A nanobody against a Flammeovirga Hpt domain

The surface we are looking at is a mostly helical face of an Hpt domain-containing protein from Flammeovirga. It offers a binder phenylalanines, leucines, threonines and a methionine, along with several charged side chains. The binder was a nanobody, and each variant was made from, and compared with, the best design so far, which I'll call the reference. All structures and binding outcomes here were computed, not measured.

Target sequence: MDTLFFKTYSSIPLLKQNVWLKFKTFAREDQLKLLIETFGNDVHDLVDATRQGIAQNSKMKVKRSLHTLKGMAATVGASRLQFIAQKAESLDPQLIRKNHLIEEIEKCGNASVKEMNNS

Starting nanobody: QVQLQESGGGLVQPGGSLRLSCAASGSDDEIVLVGWYRQAPGKQREPVAISIKFYPDIYAEPVKGRFTISRDNAQNKVYLQMNSLKPEDTAVYYCWLLPENEDEDSWGQGTQVTVSS

Predicted starting complex, target first:
């Protein structure tokens, strides 16, 4: 991954504010807490599924899990996570492994959850 | 541009039911968020319900247990089933959505719901 990619990636906010405002206006505190917890667990599960797909050199499994992660990130407004999941989805599994993108995706997901809890 | 059209509003007596429909056109993107807002005369637009792909739907407290949001992704339609209607539910109801690959949400023109004896 080149310098322009990481500059663009780092400039994308962790959370899209128009999406989070909607959740904060609709949800009680307990509902929002449950949504955040569920999202965090789902990110970890999809990261694990992606790791398994890479280990199996299965392009289909890797694409499926990253495609789902992209959609889930979009749903909650995790725009930075959405961006890197979309980029990784387009790559061969061994390039994802070589560039350590799954580790970056995991860090981004954790940062997104942390931001949701602090917003 | 996604265009939204609400329908199904009308006049109903207290305790009655209505089913609102929202048809989306102009985009092939998958819809990840969709919801309903309402606006009573002289009041600010307020949330009613939001349907979240992958997660439980969320309802505003005044409508919880009485209203149900649902969607038909194959037809790009969203529904709001409104039961046990009260005069306080009188408002213009707006549907709203966010497609997966869009940065901006889209809003409909609204449909009037009037609950009155």
């Amino acid at each position: 991954m080149d310098t322009l990619f990481f500059k663009t990636y780092s400039s994308i906010p962790l959370l899209k504010q128009n999406v989070w405002l909607k959740f904060k206006t609709f949800a009680r505190e307990d509902q929002l807490k449950l949504l955040i917890e569920t999202f965090g667990n789902d990110v970890h599960d999809l990261v694990d599924a992606t790791r398994q797909g890479i280990a199996q050199n299965s392009k289909m499994k890797v694409k499926r899990s990253l495609h789902t992660l992209k959609g889930m990130a979009a749903t909650v407004g995790a725009s930075r996570l959405q961006f890197i999941a979309q980029k990784a989805e387009s790559l061969d599994p061994q390039l994802i492994r070589k560039n350590h993108l799954i580790e970056e995706i995991e860090k981004c997901g954790n940062a997104s959850v942390k931001e949701m809890n602090n917003s | 541009q996604v265009q939204l059209q609400e329908s199904g509003g009308g006049l109903v007596q207290p305790g009655g039911s209505l089913r609102l429909s929202c048809a989306a056109s102009g985009s092939d993107d998958e819809i990840v968020l969709v919801g309903w807002y309402r606006q009573a005369p002289g009041k600010q637009r307020e949330p009613v319900a939001i349907s979240i792909k992958f997660y439980p739907d969320i309802y505003a407290e005044p409508v919880k247990g009485r209203f149900t949001i649902s969607r038909d992704n194959a037809q790009n339609k969203v529904y709001l089933q409104m039961n046990s209607l009260k005069p306080e539910d009188t408002a213009v109801y707006y549907c709203w959505l966010l497609p997966e690959n869009e940065d901006e949400d889209s809003w409909g023109q609204g449909t009037q719901v009037t609950v009155s004896s």

Numbering is sequential along each chain and follows no antibody scheme. In the starting model, the nanobody's Y37, P47, I50 and I58 gathered around target F26, while its L33 and I52 met target F23. In CDR2, F54 lay against target T68, G71 and M72, and Y55 against target T38 and F39. In CDR3, D103 and D105 formed salt bridges with target K16 and K22, respectively.

I'll begin by flagging I58L, in CDR2, whose predicted binding was probably indistinguishable from the reference. Leucine touched target F26 and A27 just as isoleucine had, suggesting that either branching pattern could serve. A few contacts changed elsewhere, and the starting design stayed the reference.

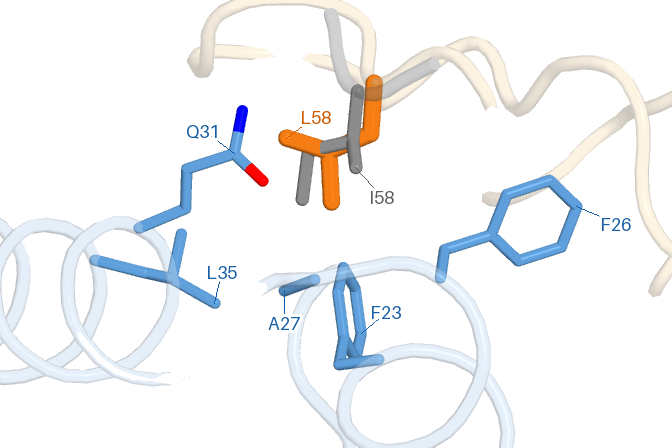
I58L near target F23, F26 and A27, with the old side chain gray, the new one orange and target residues blue. Each close-up shows one of several predicted models, with close polar atoms joined by dashes; only those that persist from model to model count as bonds in the text.

The predicted effect of L33I/I52V on binding, judged against the reference, was a reduction. Both positions still met target F23, but residue 33, in CDR1, lost target T75. Hydrogen bonds from nanobody Y55 to target D42 and from the nanobody's E100 backbone to target Q82 also disappeared. The beta-branched replacements may have fitted less well, though their effects could not be separated.

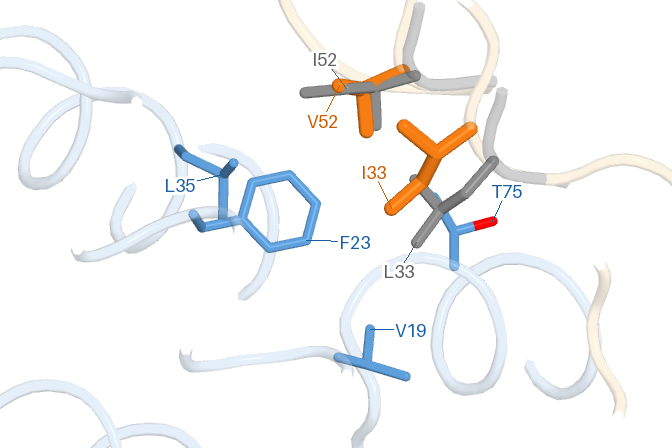
L33I/I52V with target V19, F23, L35 and T75.

With I50F, modelled binding held steady. This CDR2 position kept target F26 and reached target K22 as well, but nanobody Y37 lost its own contact with F26. The larger ring seemed to trade one contact for another, and it was not kept.

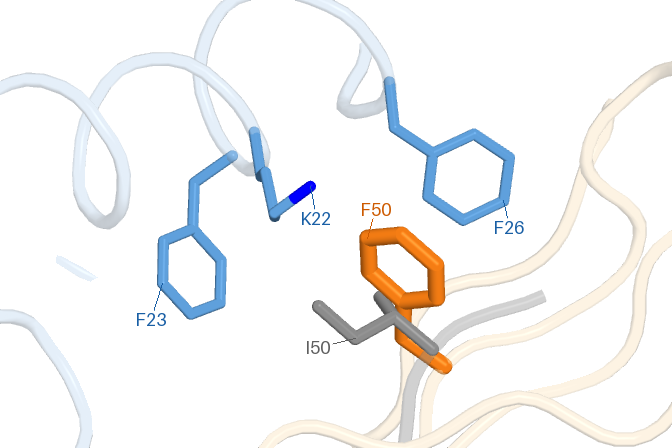
I50F beside target K22, F23 and F26.

I50S/F54I made predicted binding far weaker. The nanobody could not be placed reliably, so I have no new contacts to describe. Serine removed a hydrophobic partner for target F26, and isoleucine replaced the flat ring over target T68, G71 and M72. Either loss could have mattered.

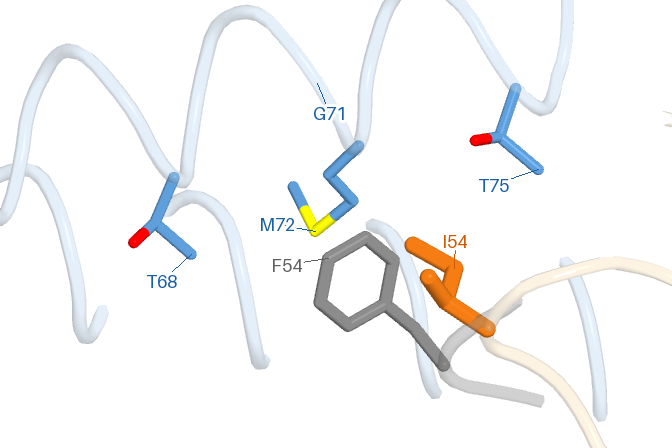
F54I with target T68, G71, M72 and T75.

Applied to the reference, I50P strongly disfavored binding in the prediction, and no dependable complex emerged. Isoleucine had rested against target F26. Proline has less reach and lacks a backbone amide hydrogen, so it may have disturbed both that contact and the strand leading into the CDR2 loop.

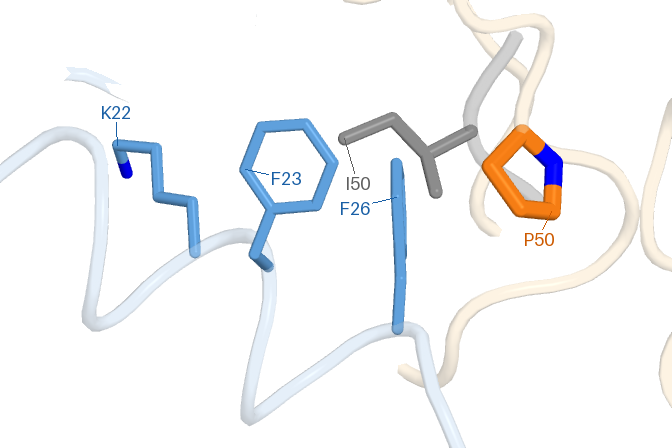
I50P near target K22, F23 and F26.

Let's talk about V32D/Y55R. It was predicted to hurt binding badly, leaving the arrangement of the partners uncertain. In CDR1, V32 had touched target A74 and T75, while nanobody Y55 had met target T38, F39 and D42. Arginine could in principle pair with that aspartate, but placing charges at two packed positions plausibly cost too much in lost hydration.

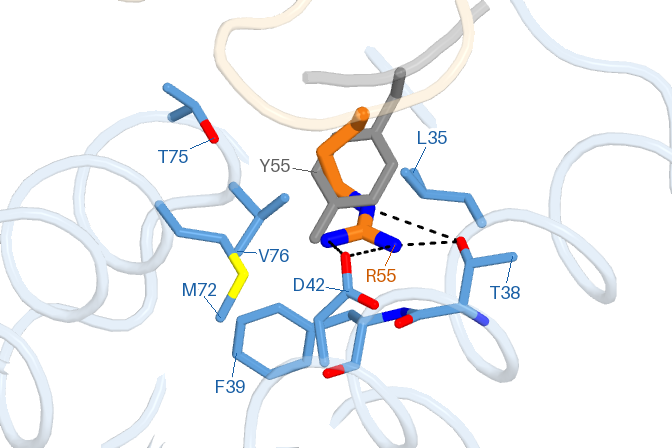
Y55R among target T38, F39, D42 and M72.

Next I'll flag L33E/Y55F, which was predicted to bind more tightly than the reference. E33 exchanged contacts with target F23 and T75 for a salt bridge to target K22. F55 gave up the hydrogen bond to target D42, kept target T38 and F39, and added M72, T75 and V76. The nanobody shifted, bringing its P56 against target L34 and T38. Losing the hydroxyl may have let the ring settle into a largely nonpolar patch, although neither mutation was tested alone. Both were carried forward.

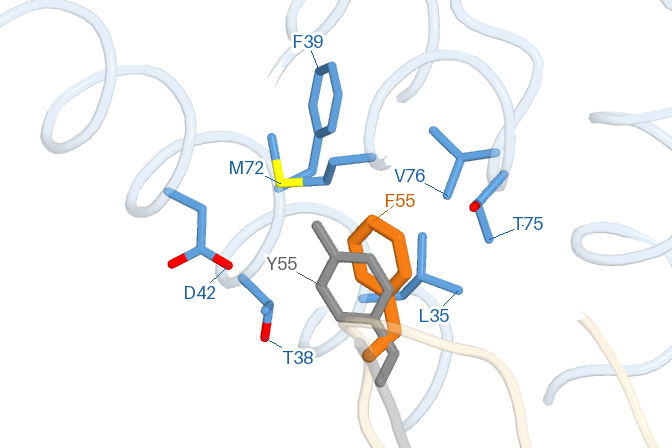
Y55F with target T38, F39, D42, M72, T75 and V76.

Judged against this new reference, the computed effect of P56E was a reduction in binding. In CDR2, glutamate kept target L34 but lost T38, and the backbone of nanobody Y59 lost a hydrogen bond to target Q31. Proline's compact, rigid ring probably suited this spot better than a flexible acid, and it stayed.

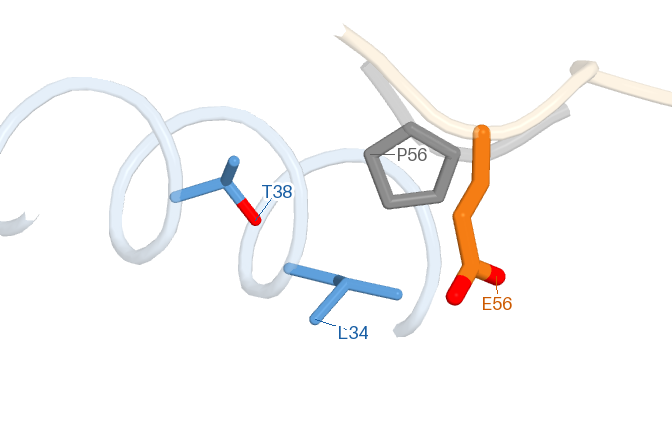
P56E beside target L34 and T38.

With I52P/F54Y, predicted binding improved. P52 preserved the contact with target F23, while Y54 held target G71 and M72 and reached T68, which the reference's phenylalanine no longer touched. Nanobody E30 gained a hydrogen bond to target H67, although nanobody P56 lost its contacts. Proline may have steadied CDR2, or tyrosine may have covered the helix better. The pair became part of the reference.

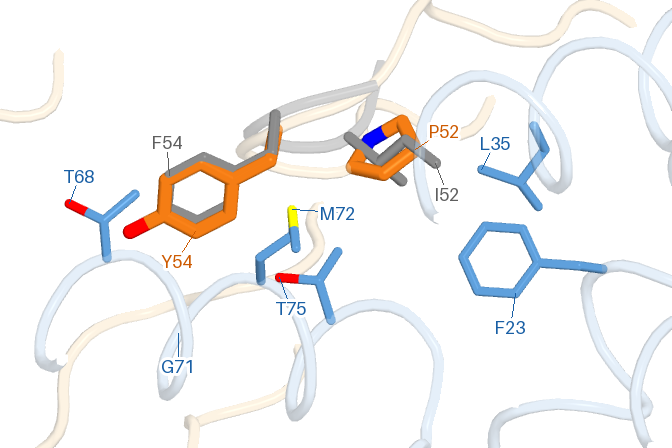
I52P/F54Y with target F23, T68, G71 and M72.

D57P made no real difference to expected binding. Neither residue at this CDR2 position touched the target consistently. Nanobody P56 regained target L34 and T38, while nanobody V32 lost target A74 and T75, so the indirect changes perhaps cancelled. The reference kept its aspartate.

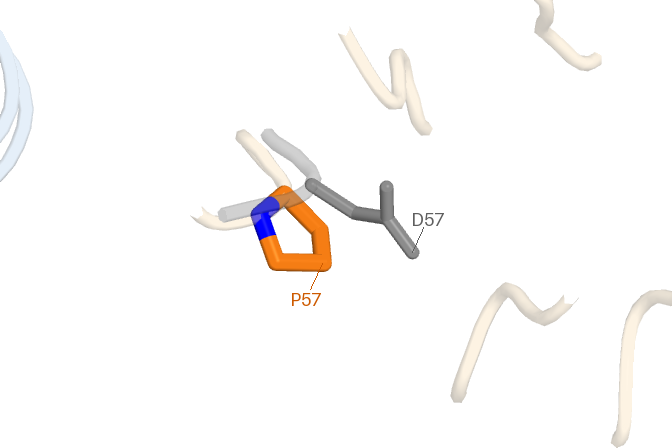
D57P, with no target residue close enough to be drawn.

Applied to the reference, F55W heavily disfavored modelled binding. Tryptophan met the same target residues as phenylalanine: L35, T38, F39, M72, T75 and V76. The only loss was between nanobody I58 and target F23, so the contacts don't explain a drop this large. One possibility is that the double ring was too bulky for the site.

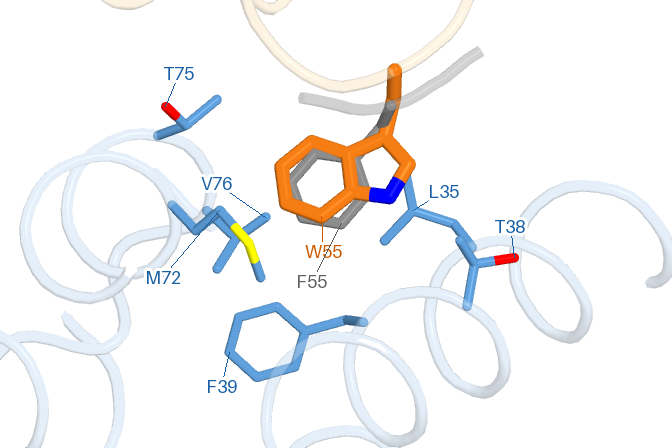
F55W among target L35, T38, F39, M72, T75 and V76.

Let's turn to E33S. It helped predicted binding and was carried forward. Glutamate had made a salt bridge with target K22 and leaned on F23, whereas serine only grazed target F23 and T75. Elsewhere, nanobody P56 gained target L34 and nanobody E100 gained target A74. A small neutral residue may have let the surrounding loops settle, and the salt bridge may never have repaid the cost of stripping water from the glutamate.

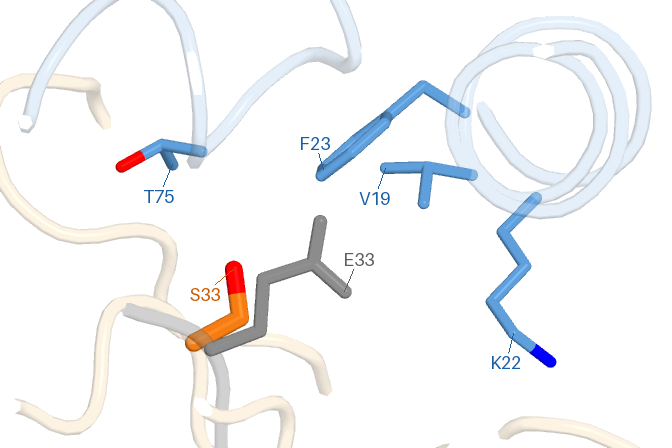
E33S near target V19, K22, F23 and T75.

I'll flag D105Y next, in CDR3, where computed binding was probably no different from the reference. The salt bridge to target K22 gave way to tyrosine lying against the same lysine. Lysine offers both a charge and a hydrocarbon stem, so the two interactions may have been of similar worth. Aspartate was retained.

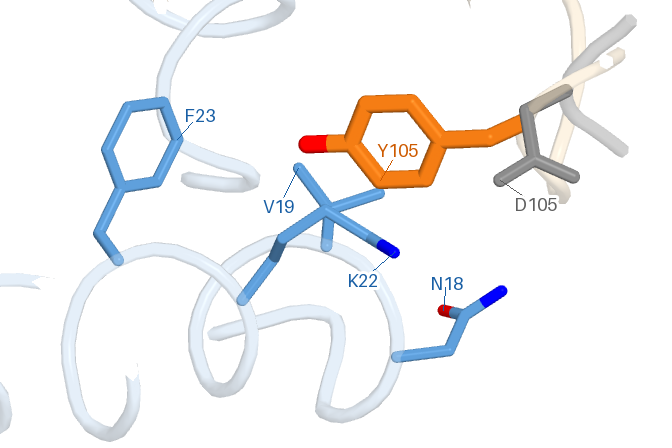
D105Y with target N18, V19, K22 and F23.

The effect of Y54W/I58E on predicted binding was a large reduction, with no trustworthy placement of the nanobody. Y54 had covered target T68, G71 and M72, and I58 had touched target F23, F26 and A27. Tryptophan might have crowded the first patch, and glutamate would be a poor match for the nonpolar second, but the blame could not be divided.

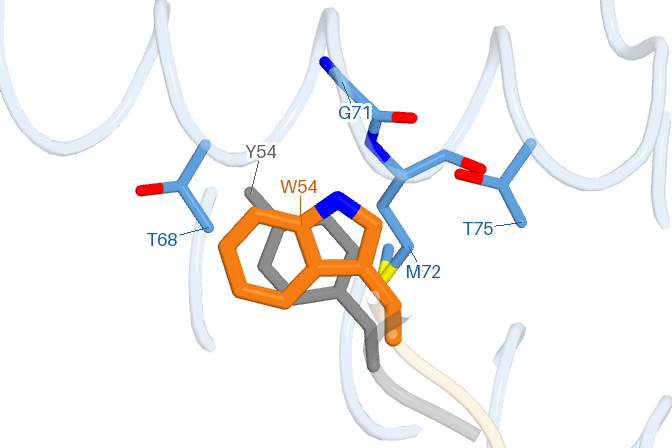
Y54W beside target T68, G71, M72 and T75.

With L98R, binding improved in the model. This CDR3 residue traded a hydrophobic contact with target V19 for a hydrogen bond to the backbone of target T75. Arginine's length and hydrogen-bond donors suit it to reaching a backbone carbonyl. That may have outweighed the loss of contacts between nanobody V32 and target A74, and between the nanobody's E100 backbone and target Q82. R98 joined the reference.

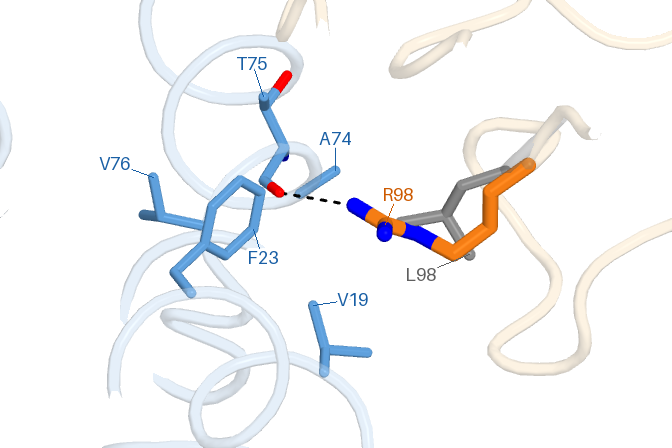
L98R with target V19, A74, T75 and V76.

P52Q/P56D made expected binding much weaker. Q52 kept target F23 and even added T75, but D56 scarcely reached target L34. Nanobody Y59 also lost its backbone hydrogen bond to target R28, and nanobody E61 no longer lay against that arginine. Removing both prolines may have loosened CDR2, besides setting an acid next to a leucine.

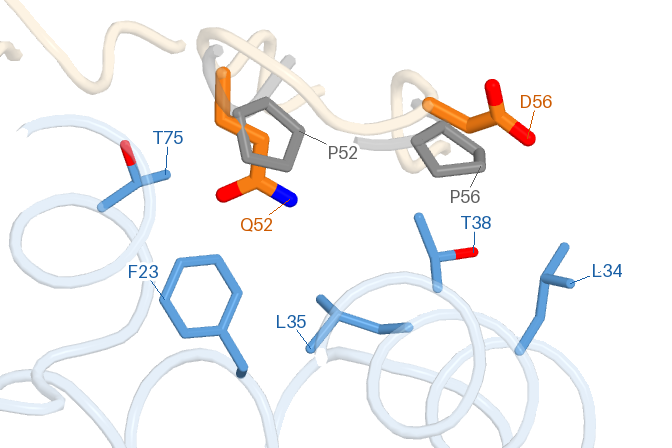
P52Q/P56D near target F23, L34, T38 and T75.

Applied to the reference, F55P/D105E was predicted to disfavor binding sharply. E105 preserved the salt bridge to target K22. P55, however, merely brushed target T38, vacating the broad patch that phenylalanine had filled. That made position 55 the likelier cause, though the mutations came together.

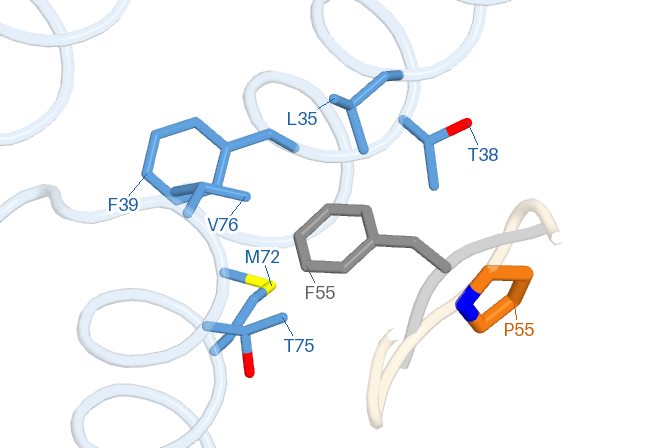
F55P among target L35, T38, F39, M72, T75 and V76.

Let's consider Y54L/I58N. It greatly hurt computed binding. L54 kept target M72 but lost T68 and G71, while N58 kept target F26 but lost F23 and A27. The nanobody shifted and shed further contacts with target L34, R28 and F26. Glycine leaves a flat opening on a helix, which a ring probably covered better than leucine, and polar asparagine offered little to the target's phenylalanines.

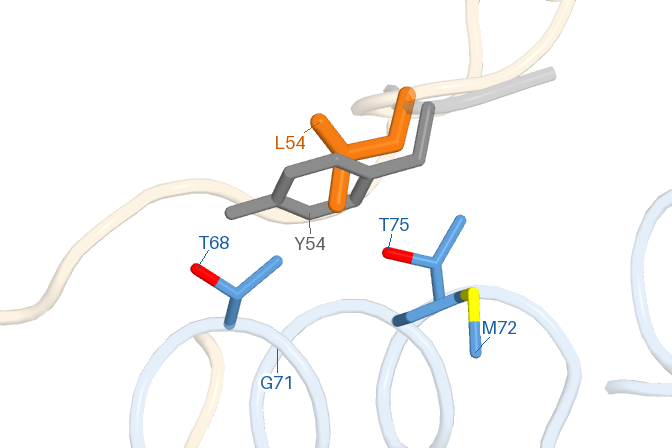
Y54L with target T68, G71, M72 and T75.

Now I'll flag S33Y/N101S, modelled as probably looser than the reference. Y33 pressed against target K22 and F23, while S101, in CDR3, lost a faint contact with target Q82. Nanobody Y37, I50 and W96 gained contacts, but its P56 lost target L34, its I58 lost target F23, and its Y59 lost the hydrogen bond to target R28. Bulk at position 33 may have displaced CDR2, although N101S could have contributed. Neither was kept.

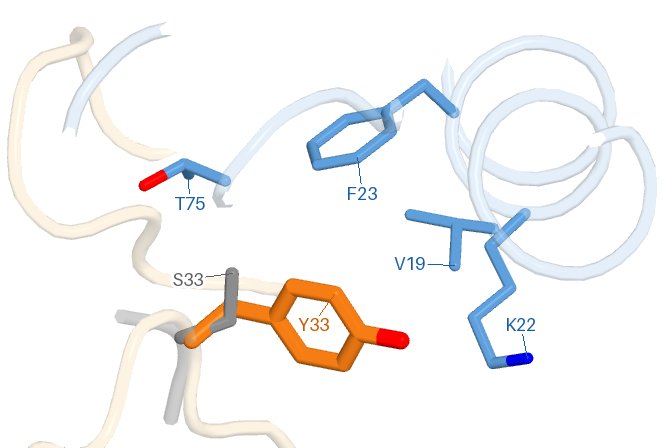
S33Y beside target V19, K22, F23 and T75.

The best design overall was therefore the one that had gained L98R. Relative to the start it carried L33S/I52P/F54Y/Y55F/L98R, and it was predicted to bind far better, with a confidently modelled interface.

Final nanobody: QVQLQESGGGLVQPGGSLRLSCAASGSDDEIVSVGWYRQAPGKQREPVAISPKYFPDIYAEPVKGRFTISRDNAQNKVYLQMNSLKPEDTAVYYCWLRPENEDEDSWGQGTQVTVSS

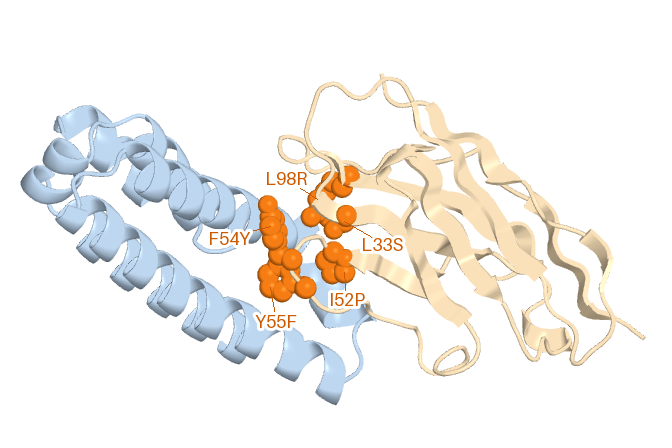
The whole final complex, with the target pale blue, the nanobody pale orange and side chains that differ from the start as orange spheres.

So what did this target want from a binder? The predictions favored a largely hydrophobic interface carried by CDR2. Phenylalanine at 55 filled the patch formed by target L35, T38, F39, M72, T75 and V76, and a single aromatic ring at 54, tyrosine in the best design, covered target T68, G71 and M72. Nonpolar side chains at 50 and 58 met target F26, with some freedom of shape, while prolines at 52 and 56 met target F23 and L34. Around that core, the predictions favored a small serine at 33 and an arginine at 98 reaching the backbone of target T75. Position 105 accepted either aspartate or tyrosine beside target K22.

The clearest things to avoid, each predicted to weaken binding on its own, were tryptophan at 55, proline at 50 and glutamate at 56. Paired mutations also cautioned against removing the rings at 54 and 55, enlarging residue 33 from serine to tyrosine, or putting polar or charged side chains at 50 and 58. On this surface, the predictions generally favored well-sized nonpolar side chains in the core over extra bulk or charge.